# Substitutions in a minibinder directed at spore protein SP21

The target was the bacterial spore protein SP21, possibly represented here by a single domain, and the binder was a 68-residue minibinder.

Target sequence: MALHVIRVIRDLADQGSSAMHRPRNFYCAEGDDARCSKWEPNTDIFECADHVIIRLELAGIRREAISVLVKNGRLTISGVRQEKRPNETIYYHQLEIHYGLFRKVISIPEDIEHNDITAVLDDGLLEIKISKNSQVVEIPISAEGAEPKA

Starting binder sequence: GDDDTITFVAYDEDKDRYIRFEADLENIDFDLEDAFTMQVDGKLIILAELEVDGEWELYALVFDLDDN

Modelled complex:
Amino acid sequence: MALHVIRVIRDLADQGSSAMHRPRNFYCAEGDDARCSKWEPNTDIFECADHVIIRLELAGIRREAISVLVKNGRLTISGVRQEKRPNETIYYHQLEIHYGLFRKVISIPEDIEHNDITAVLDDGLLEIKISKNSQVVEIPISAEGAEPKA
Amino acid sequence: GDDDTITFVAYDEDKDRYIRFEADLENIDFDLEDAFTMQVDGKLIILAELEVDGEWELYALVFDLDDN
């Protein structure tokens, strides 16, 4: 899989603001800077004999809008839930559902970090499975004597 | 030795399933925990910041999901 790294150059109308900036607006859905924080999905973590299972509530999210990253013993699930709003003036009476960007970070043991990992999104639940037993220790048999140890 | 390797899991529309792939970003310390991820036209795009000479710069990490 080919990787291309592209530096993104922002076109700033005011060129004097670059000394210290946190470009949080770029990561947010357009037009809602007050809601720039990432919401965190409800998550269960459990294990069976052969797998660690991570289950996230991600209703209303398209499967292609979900990404999972694993680095340095951390598993990050991220994406976006788009709000489908009526094309009319609305008045809210209760707001509890989170929309926009989401992120969940989970610490995983180093000994399973490189194991087989699969994911399925079904009925608004993302289920990530990490194998517990797929580490194969190769012990080469050598005709040479013992190696020096540091 | 595999601490620089990043594992990604993303949906592949042609295969109709999530796929696992790896990238080696070596000693480049992108801020992946705050990255924004999207898919466009069979590409996975990760917008991540990197501190260069005391300033945070934005990068796009582009993976072609159709490239087996």

The site lay mainly on the target's strands, including its N-terminal strand and the one running from I66 to K71. In the starting model, binder strand 5 paired through its backbone with the former, and binder strand 1 with the latter.

All structures and outcomes were computed, with each effect inferred by comparing predicted interfaces, and none was measured. Each candidate was made from the incumbent, the best design up to that point, and compared with it. Substitutions always refer to the binder, and target residues are identified as such.

## E33D

Relative to the starting design, E33D neither raised nor lowered predicted affinity. Binder loop residue E33 formed a salt bridge with target R74. The shorter aspartate kept it and added a backbone hydrogen bond to target R103, suggesting that either acid could serve here. The starting design remained the incumbent.

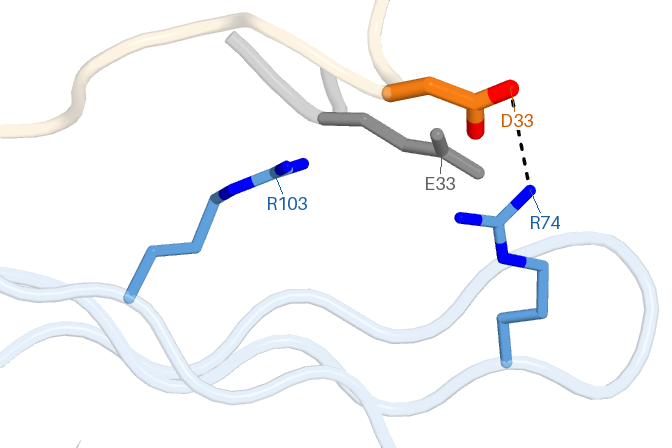
E33D beside target R74 and R103, with the old side chain in gray, the new one in orange and target residues in blue. Dashes in these pictures mark polar contacts in a single prediction; the discussion ignores those that don't recur across predictions.

## E22R + L32P + T37H

On this prediction, E22R + L32P + T37H would make binding stronger. In binder strand 3, T37 had rested against target S67. The larger, polar histidine hydrogen-bonded to target S67, T76 and S78 and also lay against V68 and L69. Binder loop residue L32 had only grazed the target, whereas proline contacted target K71 and R74 and made a backbone hydrogen bond to R103. In binder strand 2, R22 reached the backbone of target H114, where glutamate had made no lasting contact.

The pose also shifted, bringing binder F30 against target L69 and adding salt bridges from binder R20 to target D116 and binder D29 to target K71. No single substitution could be credited, and all three entered the incumbent.

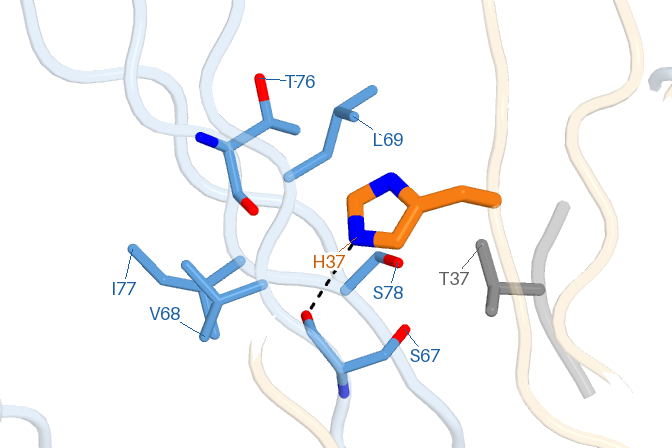
T37H with target S67, V68, L69, T76, I77 and S78.

## R20V + F30E + E57D

Introduced into the incumbent, R20V + F30E + E57D greatly loosened predicted binding, and the binder could no longer be placed reliably. Binder R20 had paired with target D116, the loop residue F30 had covered target L69 and K71, and E57 in strand 5 had paired with target R7. The candidate removed a charge, replaced an aromatic ring with an acid and shortened another acid. Their effects could not be separated, and the incumbent stood.

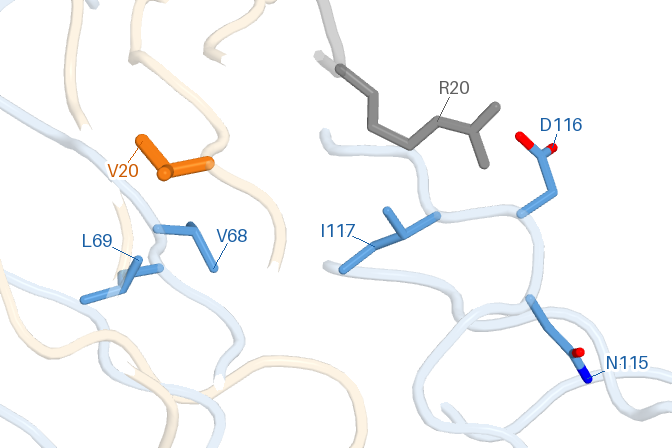
R20V, laid onto the earlier design's pose, with target V68, L69, N115, D116 and I117.

## F30R

F30R sharply lowered predicted affinity relative to the incumbent and was discarded. The binder's phenylalanine had lain across target L69 and K71, and with arginine no dependable complex emerged. This substitution alone would replace a nonpolar contact and put a positive charge beside a lysine. Since the candidate carrying glutamate also fared badly, the position probably needed a hydrophobic side chain.

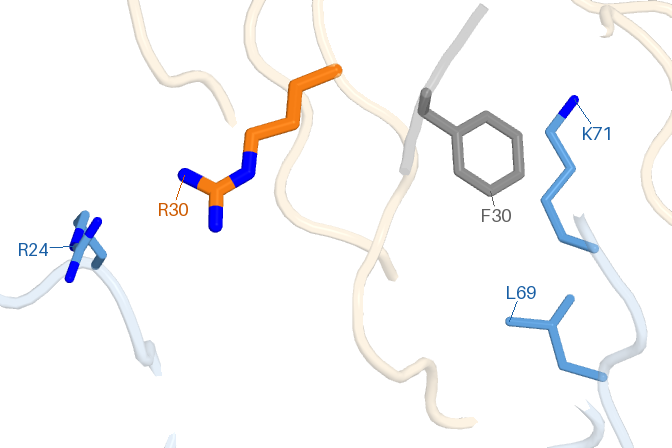
F30R with target R24, L69 and K71.

## T7L + Y18S + L47Y

T7L + Y18S + L47Y was predicted to make binding much weaker, leaving the pose uncertain. Binder Y18, in strand 2, had hydrogen-bonded to the backbone of target R63 and covered target A119, V120, L121 and L126, a surface too broad for serine. Binder T7 had paired through its backbone with target V70, while L47 had been marginal. Loss of the tyrosine was a plausible but unproven cause, and the incumbent was kept.

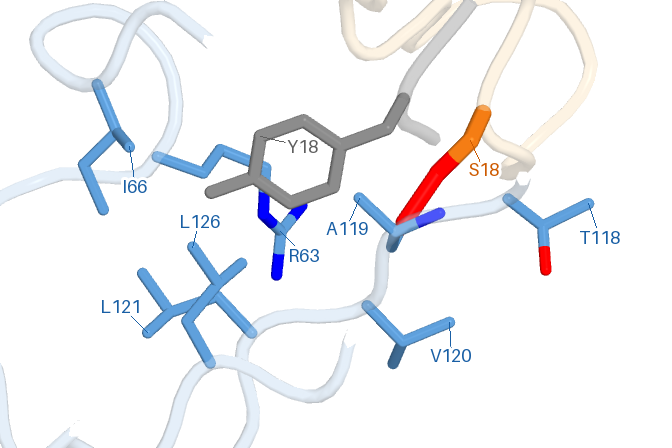
Y18S with target R63, I66, A119, V120, L121 and L126.

## L44F

Built into the incumbent, L44F tightened modelled binding and was carried forward. In binder strand 4, leucine had scarcely reached target S67, but phenylalanine lay against both S67 and L69. The larger ring probably filled space over this target strand. The gain came despite binder Y18 losing contact with target V120 and L121.

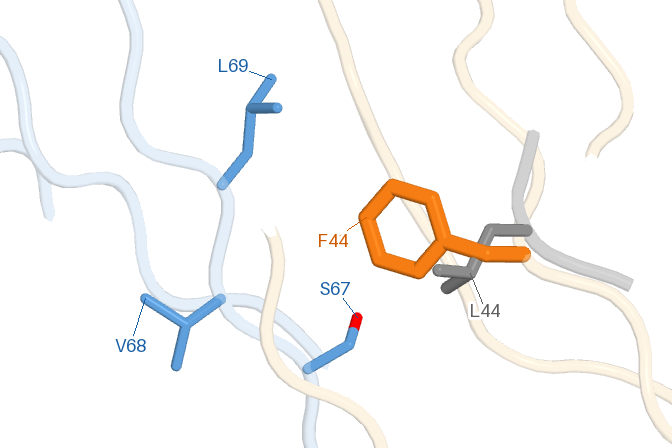
L44F with target S67, V68 and L69.

## D2Q + Y11Q + H37L

With D2Q + Y11Q + H37L, predicted affinity fell far below the incumbent's, and no credible binding mode remained. Leucine could not reproduce the side-chain hydrogen bonds of binder H37, which sat among target S67, T76 and S78. Binder Y11 had rested against target R63 and E64, while D2 had been peripheral. Either ring's removal might have been responsible, and the candidate was dropped.

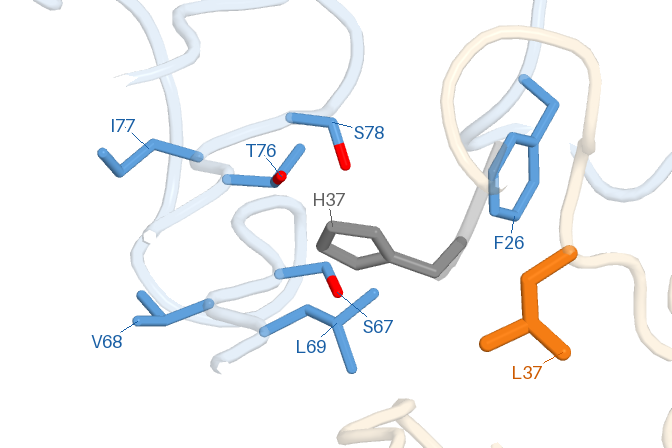
H37L with target S67, V68, L69, T76, I77 and S78.

## F8I + L47I + F63L

On this prediction, F8I + L47I + F63L would make binding no different. At binder position 8, isoleucine largely gave up the ring's contacts with target M1 and L69. Binder I47 still met target F26, and L63 still met target M1 and L3. These positions appeared to tolerate other hydrophobic side chains, but the incumbent was unchanged.

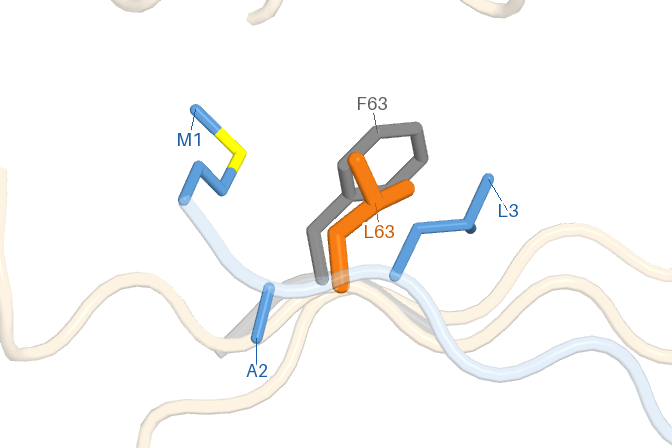
F63L with target M1, A2 and L3.

## F36Y + F63W

Added to the incumbent, F36Y + F63W preserved predicted binding. In binder strand 3, F36 had contacted target Y27, S78 and R103; tyrosine kept R103 and exchanged the others for K38. Tryptophan at binder position 63 retained target M1 and L3. Both positions seemed to accept a larger aromatic group without benefit, and neither substitution was adopted.

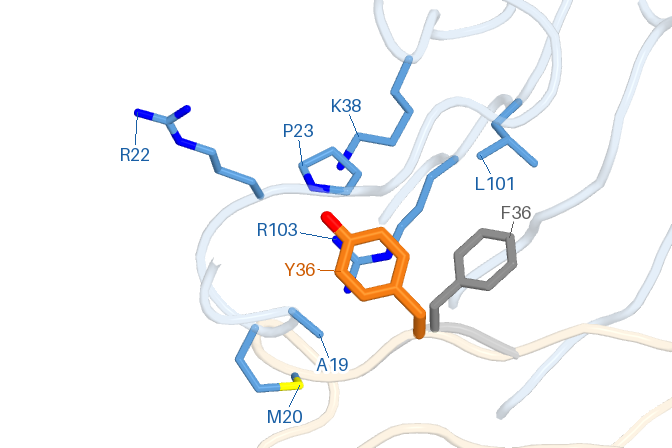
F36Y with target residues including K38, L101 and R103.

## F36M + F44M + D64N

Relative to the incumbent, F36M + F44M + D64N lowered predicted affinity. Binder M36 still contacted target Y27 and R103, but M44 lost target L69, and N64 lacked the backbone pairing that D64 had made with target A2. Flexible methionines may have replaced the rings poorly, or the strand pairing may have frayed. The candidate was set aside.

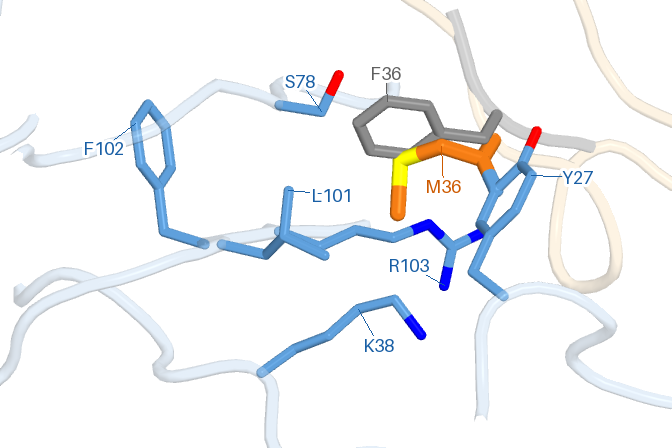
F36M with target Y27, K38, S78, L101, F102 and R103.

## Y18L + H37N + Q39A

Y18L + H37N + Q39A was expected to make binding far weaker and yielded no trustworthy pose. Leucine lacked the hydroxyl and flat ring of binder Y18, which had engaged target R63, A119 and L126. Asparagine could form hydrogen bonds but offered less surface than binder H37, while binder Q39 had contributed little contact. Positions 18 and 37 were again suspects, though neither was isolated, and the incumbent stood.

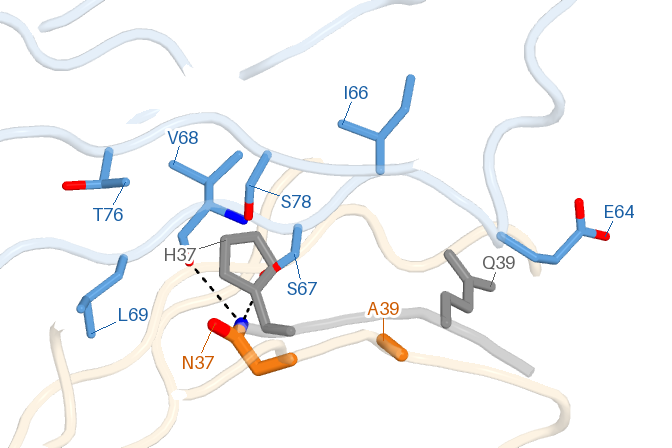
H37N and Q39A with target E64, I66, S67, V68, L69, T76 and S78.

## F36E

Engineered into the incumbent, F36E severely loosened predicted binding, leaving the binder's position unresolved. The binder's ring had lain against target Y27, S78 and R103, and a nearby arginine was not enough to make an acid suitable. Given the tolerance of tyrosine, this surface probably favored a broad, uncharged side chain. Phenylalanine was retained.

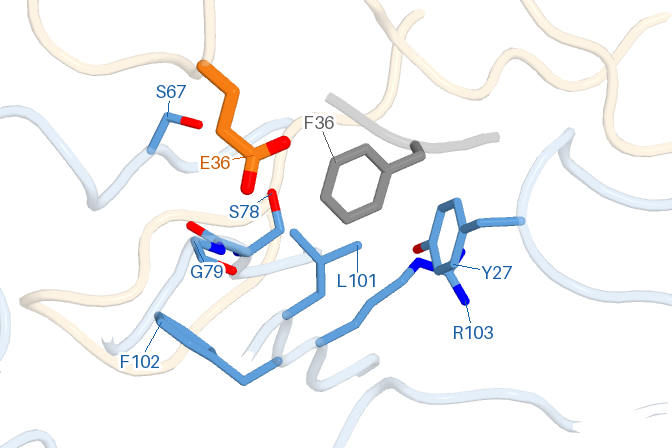
F36E, laid onto the earlier design's pose, with target residues including Y27, S78, L101 and R103.

## E13P + D29N + A35Y

E13P + D29N + A35Y lowered computed affinity relative to the incumbent. All three lay in binder loops. Proline removed an acid close to the like-charged target E64, and tyrosine made new contacts with target S67, L69 and T76. However, asparagine lost the salt bridge to target K71, and the backbone hydrogen bonds from binder F30 to target K71 and from binder positions 32 and 35 to target R103 disappeared. These losses may have outweighed the gains, and the candidate was not kept.

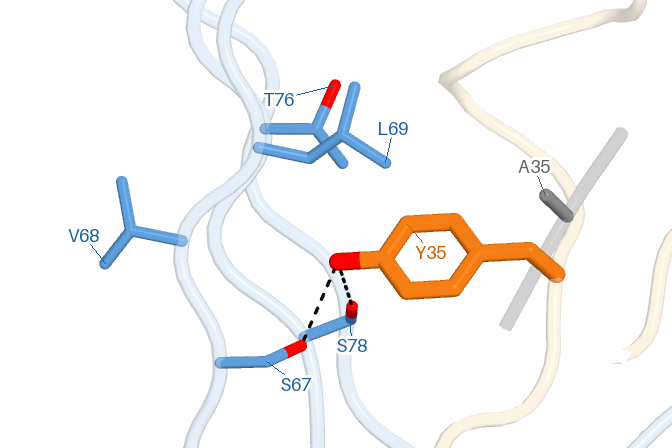
A35Y with target S67, V68, L69, T76 and S78.

## G1S + T7I

On this prediction, G1S + T7I would make binding stronger. In binder strand 1, isoleucine kept threonine's backbone pairing with target V70 and added side-chain contacts with target V70 and H114. Its β-branched, nonpolar shape suits a strand beside a valine. Binder R20 also traded its salt bridge with target D116 for a hydrogen bond to the H114 backbone. Binder position 1 made no persistent contact before or after, so T7I was the likelier contributor, although it was not tested alone. Both entered the incumbent.

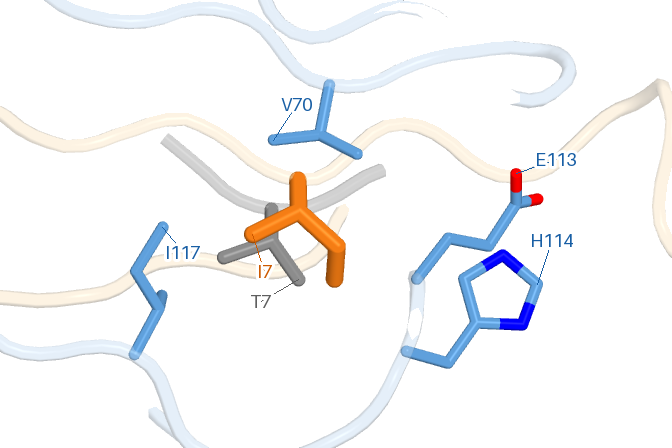
T7I with target V70, E113, H114 and I117.

## R20Q + F36D

Introduced into the incumbent, R20Q + F36D greatly loosened modelled binding, and no reliable complex was obtained. Binder R20 had bonded to the backbone of target H114 and N115 and formed a salt bridge with target E138, which neutral glutamine could not make. Aspartate removed the ring lying against target Y27, K38 and R103. By analogy with F36E, that loss might have sufficed, so the cost of R20Q remained unknown. The incumbent was retained.

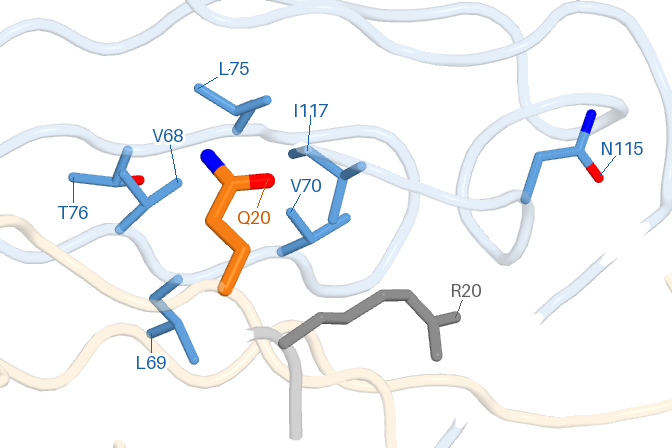
R20Q, laid onto the earlier design's pose, with target residues including V68, V70, N115 and I117.

## E33D + F36W + F63M

Relative to the incumbent, E33D + F36W + F63M neither raised nor lowered predicted affinity. Binder D33 kept the salt bridge to target R74, W36 contacted target K38, L101 and R103, and M63 met target M1 and L3. Each preserved the chemical character of its position, which probably explained the tolerance. None was carried forward.

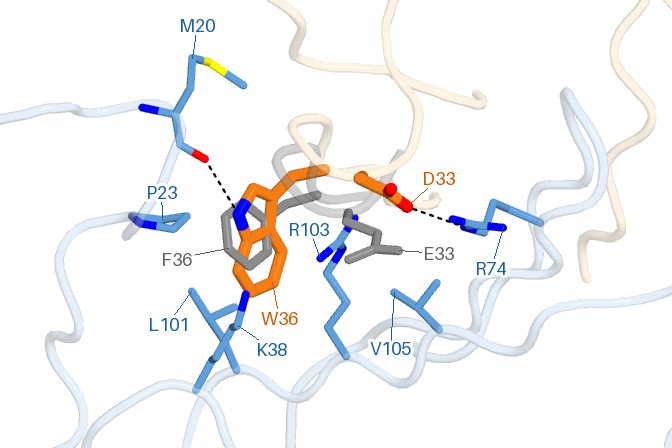
F36W and E33D with target residues including K38, R74, L101, R103 and V105.

## The final design

The best design overall carried G1S + T7I + E22R + L32P + T37H + L44F. Its predicted binding was far stronger than that of the starting design, and its interface was modelled with confidence.

Final binder sequence: SDDDTIIFVAYDEDKDRYIRFRADLENIDFDPEDAFHMQVDGKFIILAELEVDGEWELYALVFDLDDN

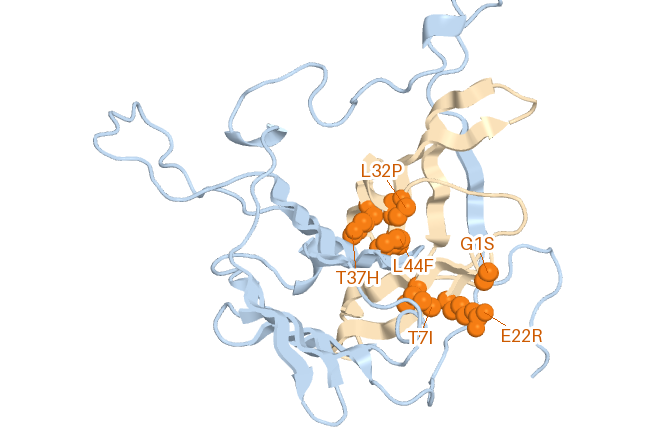
The final complex, with the target in pale blue, the binder in pale orange and side chains that differ from the start as orange spheres.

## What the predictions favored

The favored binder paired its strand 1 with target V68 and V70, and its strand 5 with target A2, H4, I6 and V8. On that framework, the clearest preferences were for phenylalanine at binder position 30, over target L69 and K71, an aromatic ring at 36, against target R103, and phenylalanine over leucine at 44, near target S67.

Evidence from combined substitutions also pointed to histidine at binder position 37, among target S67, T76 and S78, isoleucine at 7, beside target V70, and tyrosine at 18, by target R63, A119 and L126. Binder R20, D29 and P32 made plausible supporting contacts, but their individual worth was unresolved. Binder position 33 accepted either acid opposite target R74, and position 63 accepted varied hydrophobic side chains.

The predictions argued most clearly against a charge at binder position 30 or an acid at 36, even with charged target residues nearby. More tentatively, they disfavored smaller or non-aromatic replacements at 18 and 37, and loop changes that gave up bonds to target K71 and R103.